SepF is a protein involved in microbial cell division, and here it is the target of a 125-residue nanobody. The starting design sits against a helical face and the strand beside it.

Target sequence: MAMKDIMGKFKSGDEYVEIDMEEEKGDKRLLVEVERLDNYADSDRLQRKVREGSILLVKIKELKAKDMEELKRAVEKLRKTCLAINGDIAGMGEDWLIMTPPSAKVHREEQSN

Starting nanobody: QVQLVETGGGLVQAGGSLRLSCAASGRTFSTYDMAWFRQAPGTEREFVALIDWDGDTYYADSVKGRFVISRDNDKNMAYLQMNSLKSEDTAIYYCGALSPADILLTKSLLEQFYWGQGTQVTVSS

Here is the predicted structure of the unmutated complex.
Amino acid sequence: MAMKDIMGKFKSGDEYVEIDMEEEKGDKRLLVEVERLDNYADSDRLQRKVREGSILLVKIKELKAKDMEELKRAVEKLRKTCLAINGDIAGMGEDWLIMTPPSAKVHREEQSN
Amino acid sequence: QVQLVETGGGLVQAGGSLRLSCAASGRTFSTYDMAWFRQAPGTEREFVALIDWDGDTYYADSVKGRFVISRDNDKNMAYLQMNSLKSEDTAIYYCGALSPADILLTKSLLEQFYWGQGTQVTVSS
């Protein structure tokens, strides 16, 4: 499916570029990014990154100490995002969240599905 | 605690429409986010649509533009209008109610819902 399978060669300038633009796709490893949620507005960045396919490890300790209600609002927004993309979100201890794109799920002992 | 009952499922031709209803009982319906999920045989239950307590809506890509979720807090009802139905929409449809998040998020996303018993939607080609 890549350009290297294409038979159409152009002679002009010998600039045939059979570039496999899929080589960055050939690295199929998921990115795991360490992030922070220090205020509600940070949730916009986290939403974008998880929609783009990254697994996020999100430190929430500082916001939790500063403003629990703001943290709760942000977490509810992030939960809906993960739900809508068929990803996942879970707490890791008391100070971290993990957010996953659809290609990954958080394994839990109590998980029934 | 909330109890949910879905109605409105049935057999419909491709291209047709159905409207699902979810009747909720229990206190404080207006505080729940309401959602529809579906499950075809041999698959996991998958997200379809959510309407939050504030009225904002979220849709799976596979149904955007065809399905419309709505709610009526006075009647304790959530609805799913399904238009332009396709054979791949065939599934049991479940209504779910999602309470405000526990900050620790110790349960899976699916375990955070109260669920109805489901209603069958079958789309024939």

The site combines charged target residues (K72, E76, R79, K80), nonpolar ones (L71, V75, L83, I89) and the strand backbone at G91. Numbering runs sequentially along each chain, without an antibody scheme. Structures and outcomes alike come from computation, with no assay behind them. Every mutation is in the binder, and each mutant is built on and compared with the reference, the best design so far.

## Mutant 1: T31K+W53R+S99G+I103V

T31 and W53 have no steady contacts. In CDR3, the S99 backbone hydrogen-bonds to target R79, and I103 rests on target L71, K72 and V75. The mutant ranks higher and becomes the reference. K31 stays uninvolved, G99 keeps the bond, and V103 trades target V75 for M68. R53 forms a salt bridge with target E76, a plausible gain despite the like charge of target R79 nearby, though no mutation is isolated.

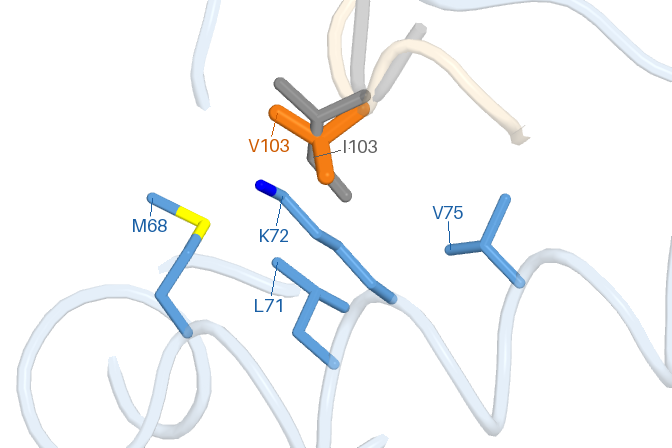
I103V beside target M68, L71, K72 and V75, with the old side chain gray, the new one orange and target residues blue. Here and below, any dashes link polar atoms that lie close in one sampled model; a bond that most other predictions lack is treated as absent in the text.

## Mutant 2: Q112L

Q112, in CDR3, hydrogen-bonds to target R79. The mutation is computed to be unfavorable. Leucine cannot make that side-chain bond and only grazes the arginine, while binder V103 loses target M68. Either loss may matter in this background.

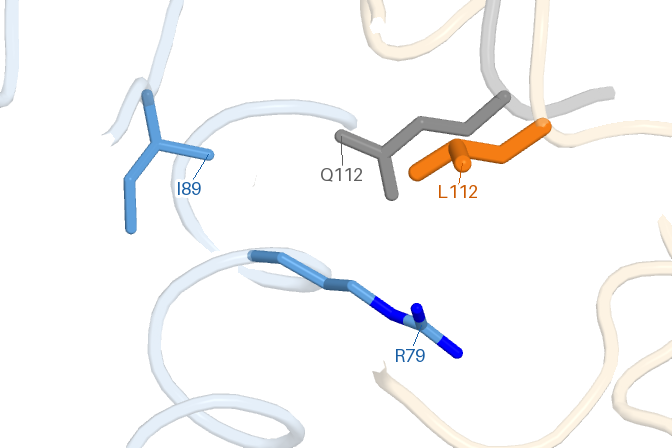
Q112L with target R79 and I89.

## Mutant 3: Y58F+L105V+T106V+S108E

Y58, in CDR2, lies against target K80. L105 covers target V75, I89, A90 and L97 and pairs backbones with G91. T106 and S108 brush target R108, and S108 also D88. Predicted affinity decreases sharply. The pose shifts, V106 meets target G91, and the other three new residues have no steady partner. Losing the backbone pairing may contribute.

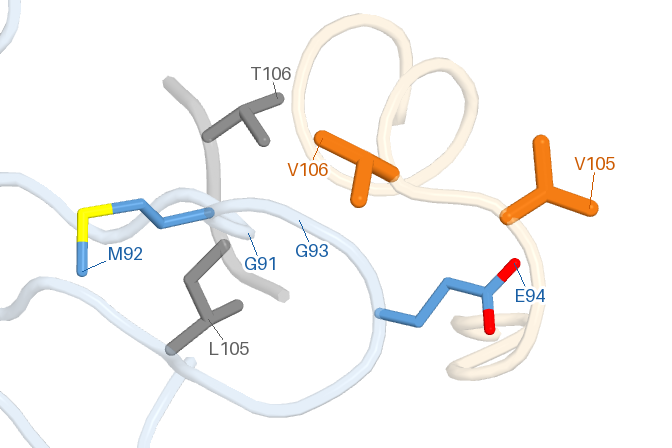
L105V and T106V near target G91, M92, G93 and E94, with the old binder laid onto the new pose.

## Mutant 4: V103F+T106D+L109S+Q112N

V103 touches target M68, L71 and K72, T106 skims target R108, and Q112 bonds to target R79. L109 nestles among target R79, C82, L83 and I89, with a backbone bond to D88. The calculation strongly disfavors this set. In a shifted pose, F103 adds target I60 and V75, but the other three disengage. Serine probably cannot fill the space leucine leaves.

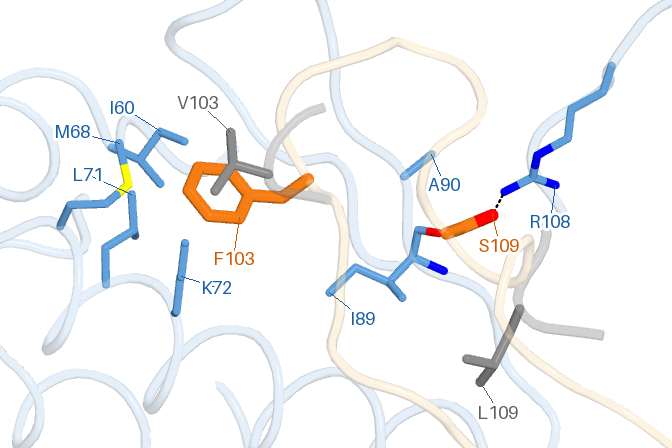
V103F and L109S with target I60, M68, L71, K72, I89, A90 and R108.

## Mutant 5: G99S+P100E+L105S

G99 bonds to target R79 through its backbone, P100 grazes target E76 and R79, and L105 both packs and pairs with target G91. Predicted affinity increases, making this the reference. The restored S99 keeps its bond, and E100 gains a salt bridge to target K72, which may explain the improvement. S105 gives up the packing but retains the pairing, so a large side chain appears dispensable here.

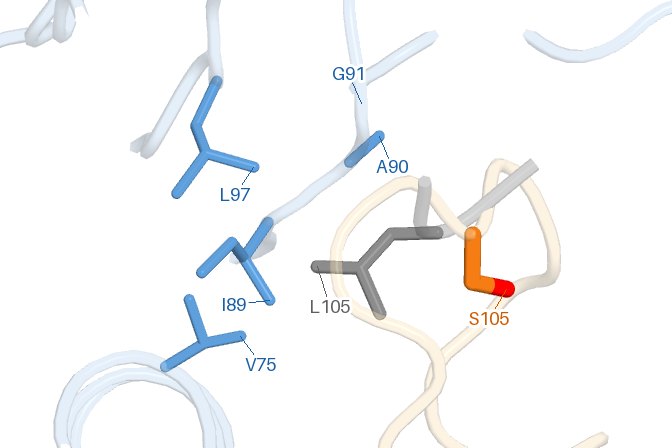
L105S with target V75, I89, A90, G91 and L97.

## Mutant 6: L104G

L104, in CDR3, leans on target E94. Replacing it is expected to hurt greatly. Glycine makes no steady contact, and the loop rearranges: binder K107 and S108 lose target R108, while binder L110 reaches target R79 and I89. The leucine probably helps hold the loop in place.

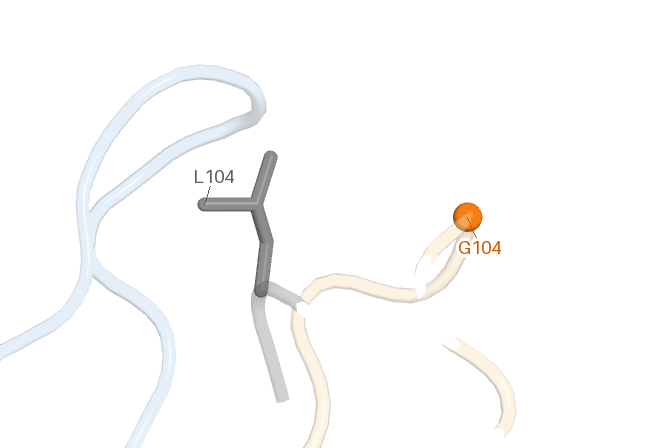
L104G, with the old binder laid onto the new pose and no target residue close enough to draw.

## Mutant 7: L98V+S105K+T106L+L109T

L98 contacts target R79, the S105 and T106 backbones bond to target G91 and R108 respectively, and L109 fills its niche by target L83. The mutant ranks lower. The pose shifts, V98 and K105 lack partners, and L106 takes over the pairing with target G91. T109 bonds to target D88 but packs only against L83, perhaps a poor exchange.

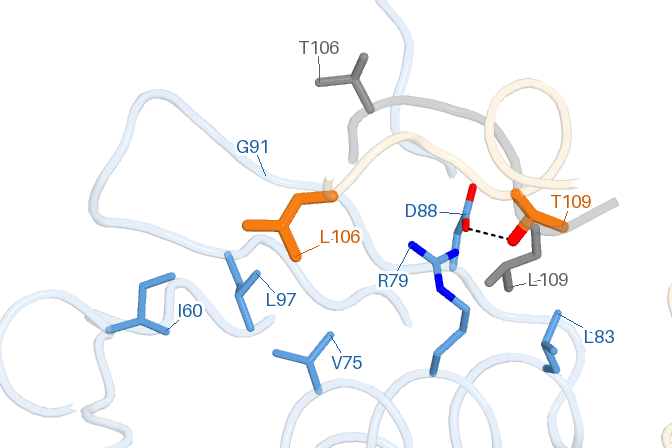
L109T and T106L with target I60, V75, R79, L83, D88, G91 and L97.

## Mutant 8: L50Y+L98V+A101P+L109R

L50, in CDR2, touches target K80, and L98 target R79. A101 rests on target E76 with a backbone bond, and L109 sits among target R79, C82, L83 and I89. The combination is computed to be highly unfavorable. Y50 adds target L83, V98 disengages, and P101, lacking an amide hydrogen, loses the bond. R109 bonds to target N86 but keeps only L83 of its old partners, suggesting that charge suits this niche poorly.

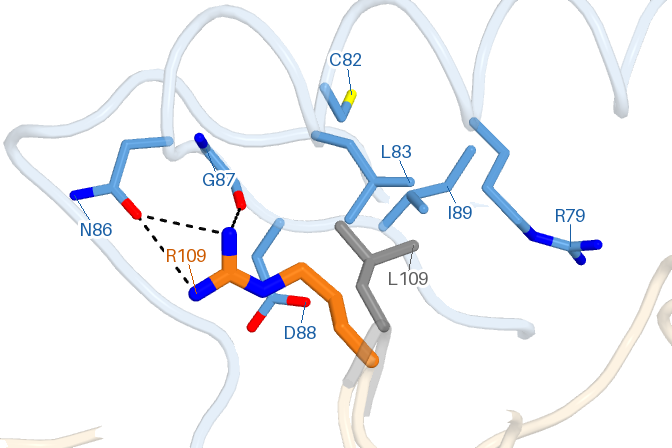
L109R with target R79, C82, L83, N86, G87, D88 and I89.

## Mutant 9: A101D+V103W+L104N

A101 bonds to target E76, V103 lies on target L71, K72 and V75, and L104 meets target E94. This mutant ranks far lower. W103 adds target M68, but D101 and N104 make no steady contact. Repulsion between the aspartate and target E76 could contribute, as could losing the leucine.

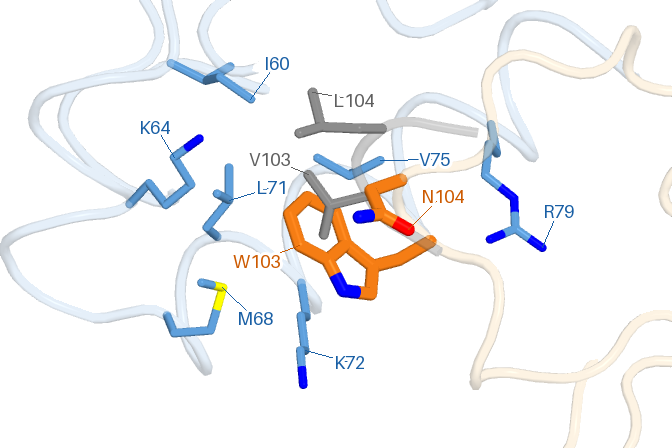
V103W and L104N with target I60, K64, M68, L71, K72, V75 and R79.

## Mutant 10: K107W

The backbone of K107, in CDR3, bonds to target R108. The calculation disfavors tryptophan. The bond survives, so local contacts do not explain the result, although binder E100 stops packing against target K72.

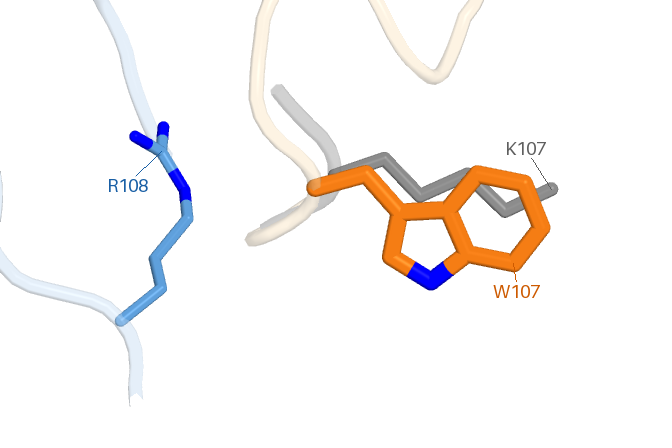
K107W with target R108.

## Mutant 11: Q112L

Q112 still hydrogen-bonds to target R79, but the reference now includes mutant 5's mutations. Here leucine is computed to be favorable and is carried forward. It again only grazes the arginine. Elsewhere, binder L104 gains target I60 and G91, and binder D102 replaces S99 in bonding to target R79. The benefit is probably indirect, and the contrast with mutant 2 shows that background matters.

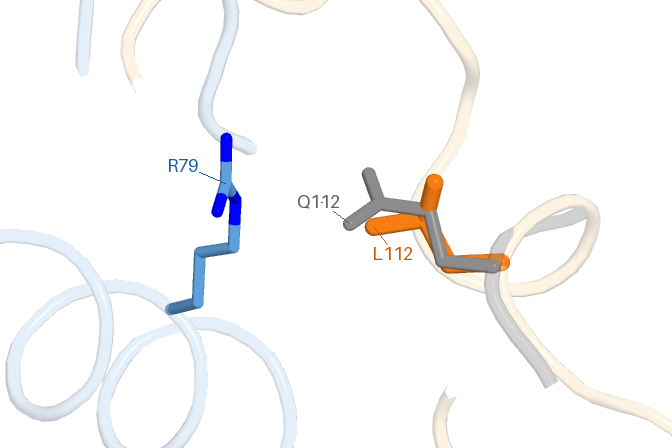
Q112L with target R79.

## Mutant 12: T106I

T106 bonds through its backbone to target R108. Predicted affinity drops steeply. Isoleucine loses the bond and only brushes target A90, G91 and R108, while binder L104 leaves target G91. Threonine's small, hydroxyl-bearing side chain may support the loop shape that permits this bond.

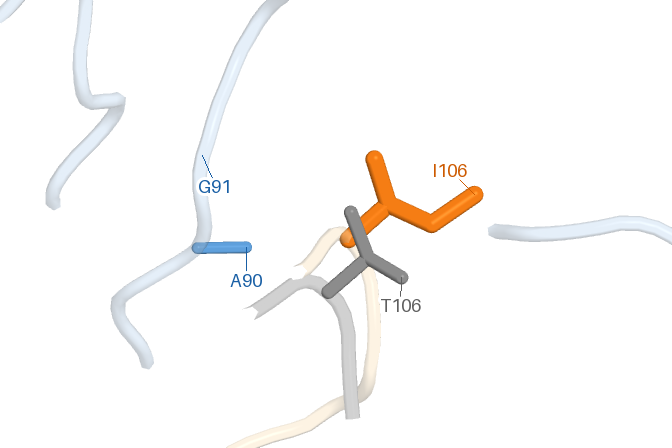
T106I with target A90 and G91.

## Mutant 13: S105G+S108H+L112Q+F113G

S105 pairs with target G91, S108 touches target R108, L112 skims target R79, and F113 rests on target L83. Together these mutations are expected to hurt badly. G105 keeps the pairing, but H108 and Q112 make only glancing contacts, and G113 none. Removing the aromatic ring is one likely cost, and the salt bridge from binder E100 to target K72 also disappears.

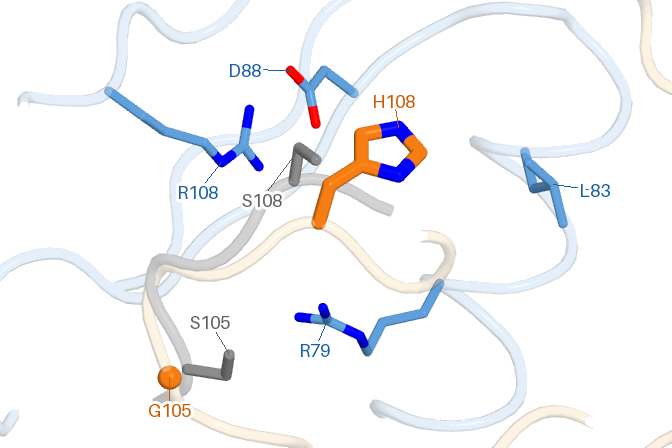
S105G and S108H with target R79, L83, D88 and R108.

## Mutant 14: L104I+S105F+T106E+L109Y

L104 contacts target I60, G91 and E94, S105 and T106 make their backbone bonds, and L109 occupies its niche. The result ranks far below the reference. I104 takes over the pairing with target G91, F105 meets target G93, E106 disengages, and Y109 loses target C82 and I89. The loop seems to slip along the strand.

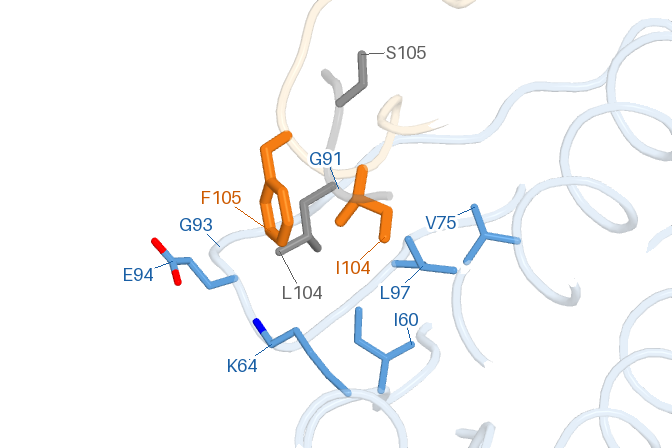
L104I and S105F with target I60, K64, V75, G91, G93, E94 and L97.

## Mutant 15: L104V+S108G+L112V

L104 lies against target I60, G91 and E94, S108 against target R108, and L112 just reaches target R79. The trio is heavily disfavored by the calculation. In a shifted pose, V104 moves to target K64 and M68, G108 grazes target R79, and V112 has no partner. The shorter side chains may fail to seat the loop.

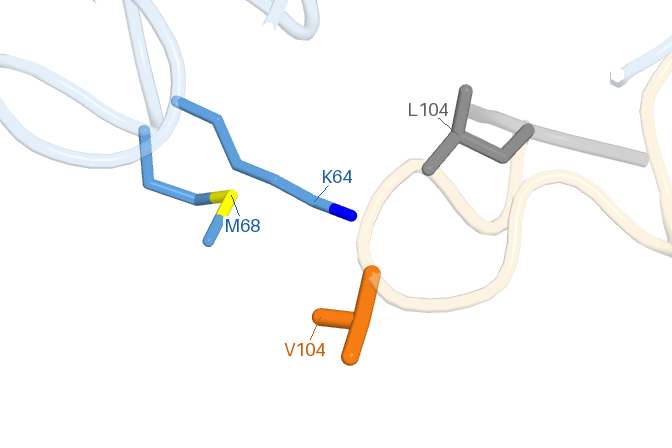
L104V near target K64 and M68, with the old binder laid onto the new pose.

## Mutant 16: S108E

Binder S108 touches target R108. Predicted affinity is essentially unchanged, and the reference stays. Glutamate forms salt bridges with target K105 and R108 but approaches the negative target D88, while binder F37 and L109 lose target L83 and C82 respectively. Gains and costs plausibly cancel.

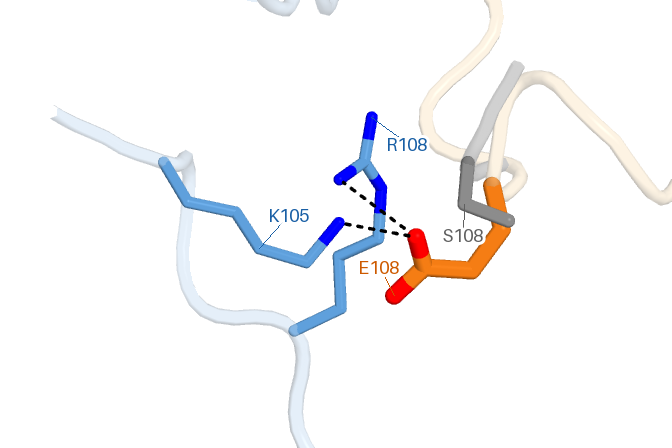
S108E with target K105 and R108.

## Mutant 17: L104F

L104 packs against target I60, G91 and E94. Phenylalanine ranks lower. The ring reaches target K64 and M68 but leaves G91, and binder V103 loses target V75. Shape seems to matter more here than bulk.

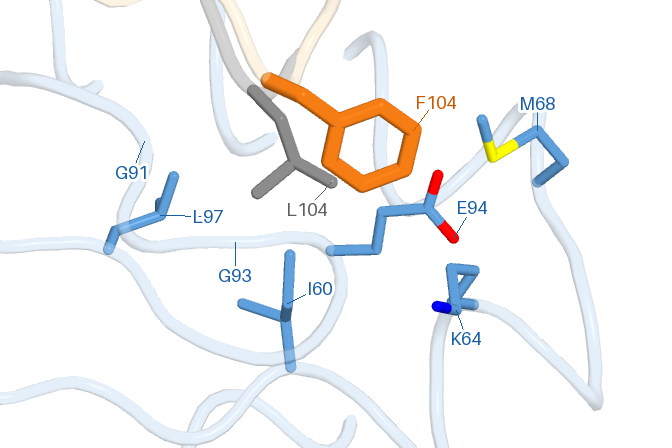
L104F with target I60, K64, M68, G91, G93, E94 and L97.

## The final design and the target's preferences

Mutant 11 is the best design overall. It carries T31K+W53R+P100E+I103V+L105S+Q112L, ranks far above the start and has a confidently predicted interface.

Final nanobody: QVQLVETGGGLVQAGGSLRLSCAASGRTFSKYDMAWFRQAPGTEREFVALIDRDGDTYYADSVKGRFVISRDNDKNMAYLQMNSLKSEDTAIYYCGALSEADVLSTKSLLELFYWGQGTQVTVSS

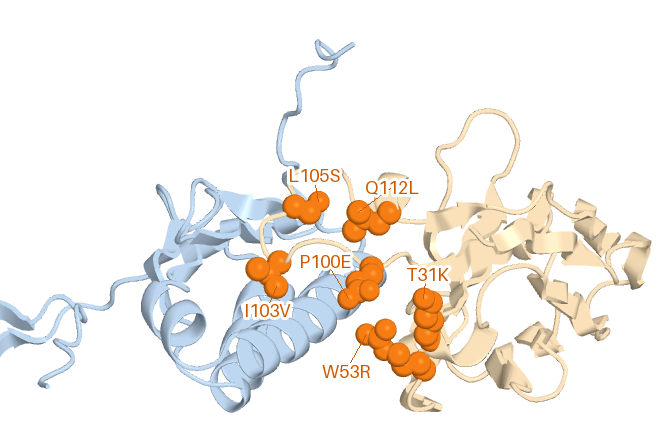
The final complex, with the target pale blue, the binder pale orange and side chains that differ from the start as orange spheres.

The predictions favor complementary charges along the target helix: binder R53 opposite E76, binder E100 opposite K72, and binder D33 and D52 opposite K80, although none is tested alone. Nonpolar packing accompanies them, with binder F37, F47 and F113 on target L83, binder V103 on target L71, K72 and V75, and binder L109 among target R79, C82, L83 and I89.

In CDR3, single mutations support keeping L104, T106 and K107. Every replacement of L109 also ranks lower, though always alongside other mutations. At binder position 105, serine suffices to pair with target G91. Position 108 tolerates glutamate without gain, and leucine at 112 is favored only in the later background. The calculations argue against shrinking or enlarging L104, and against trading the loop's fit along the target strand for extra contacts.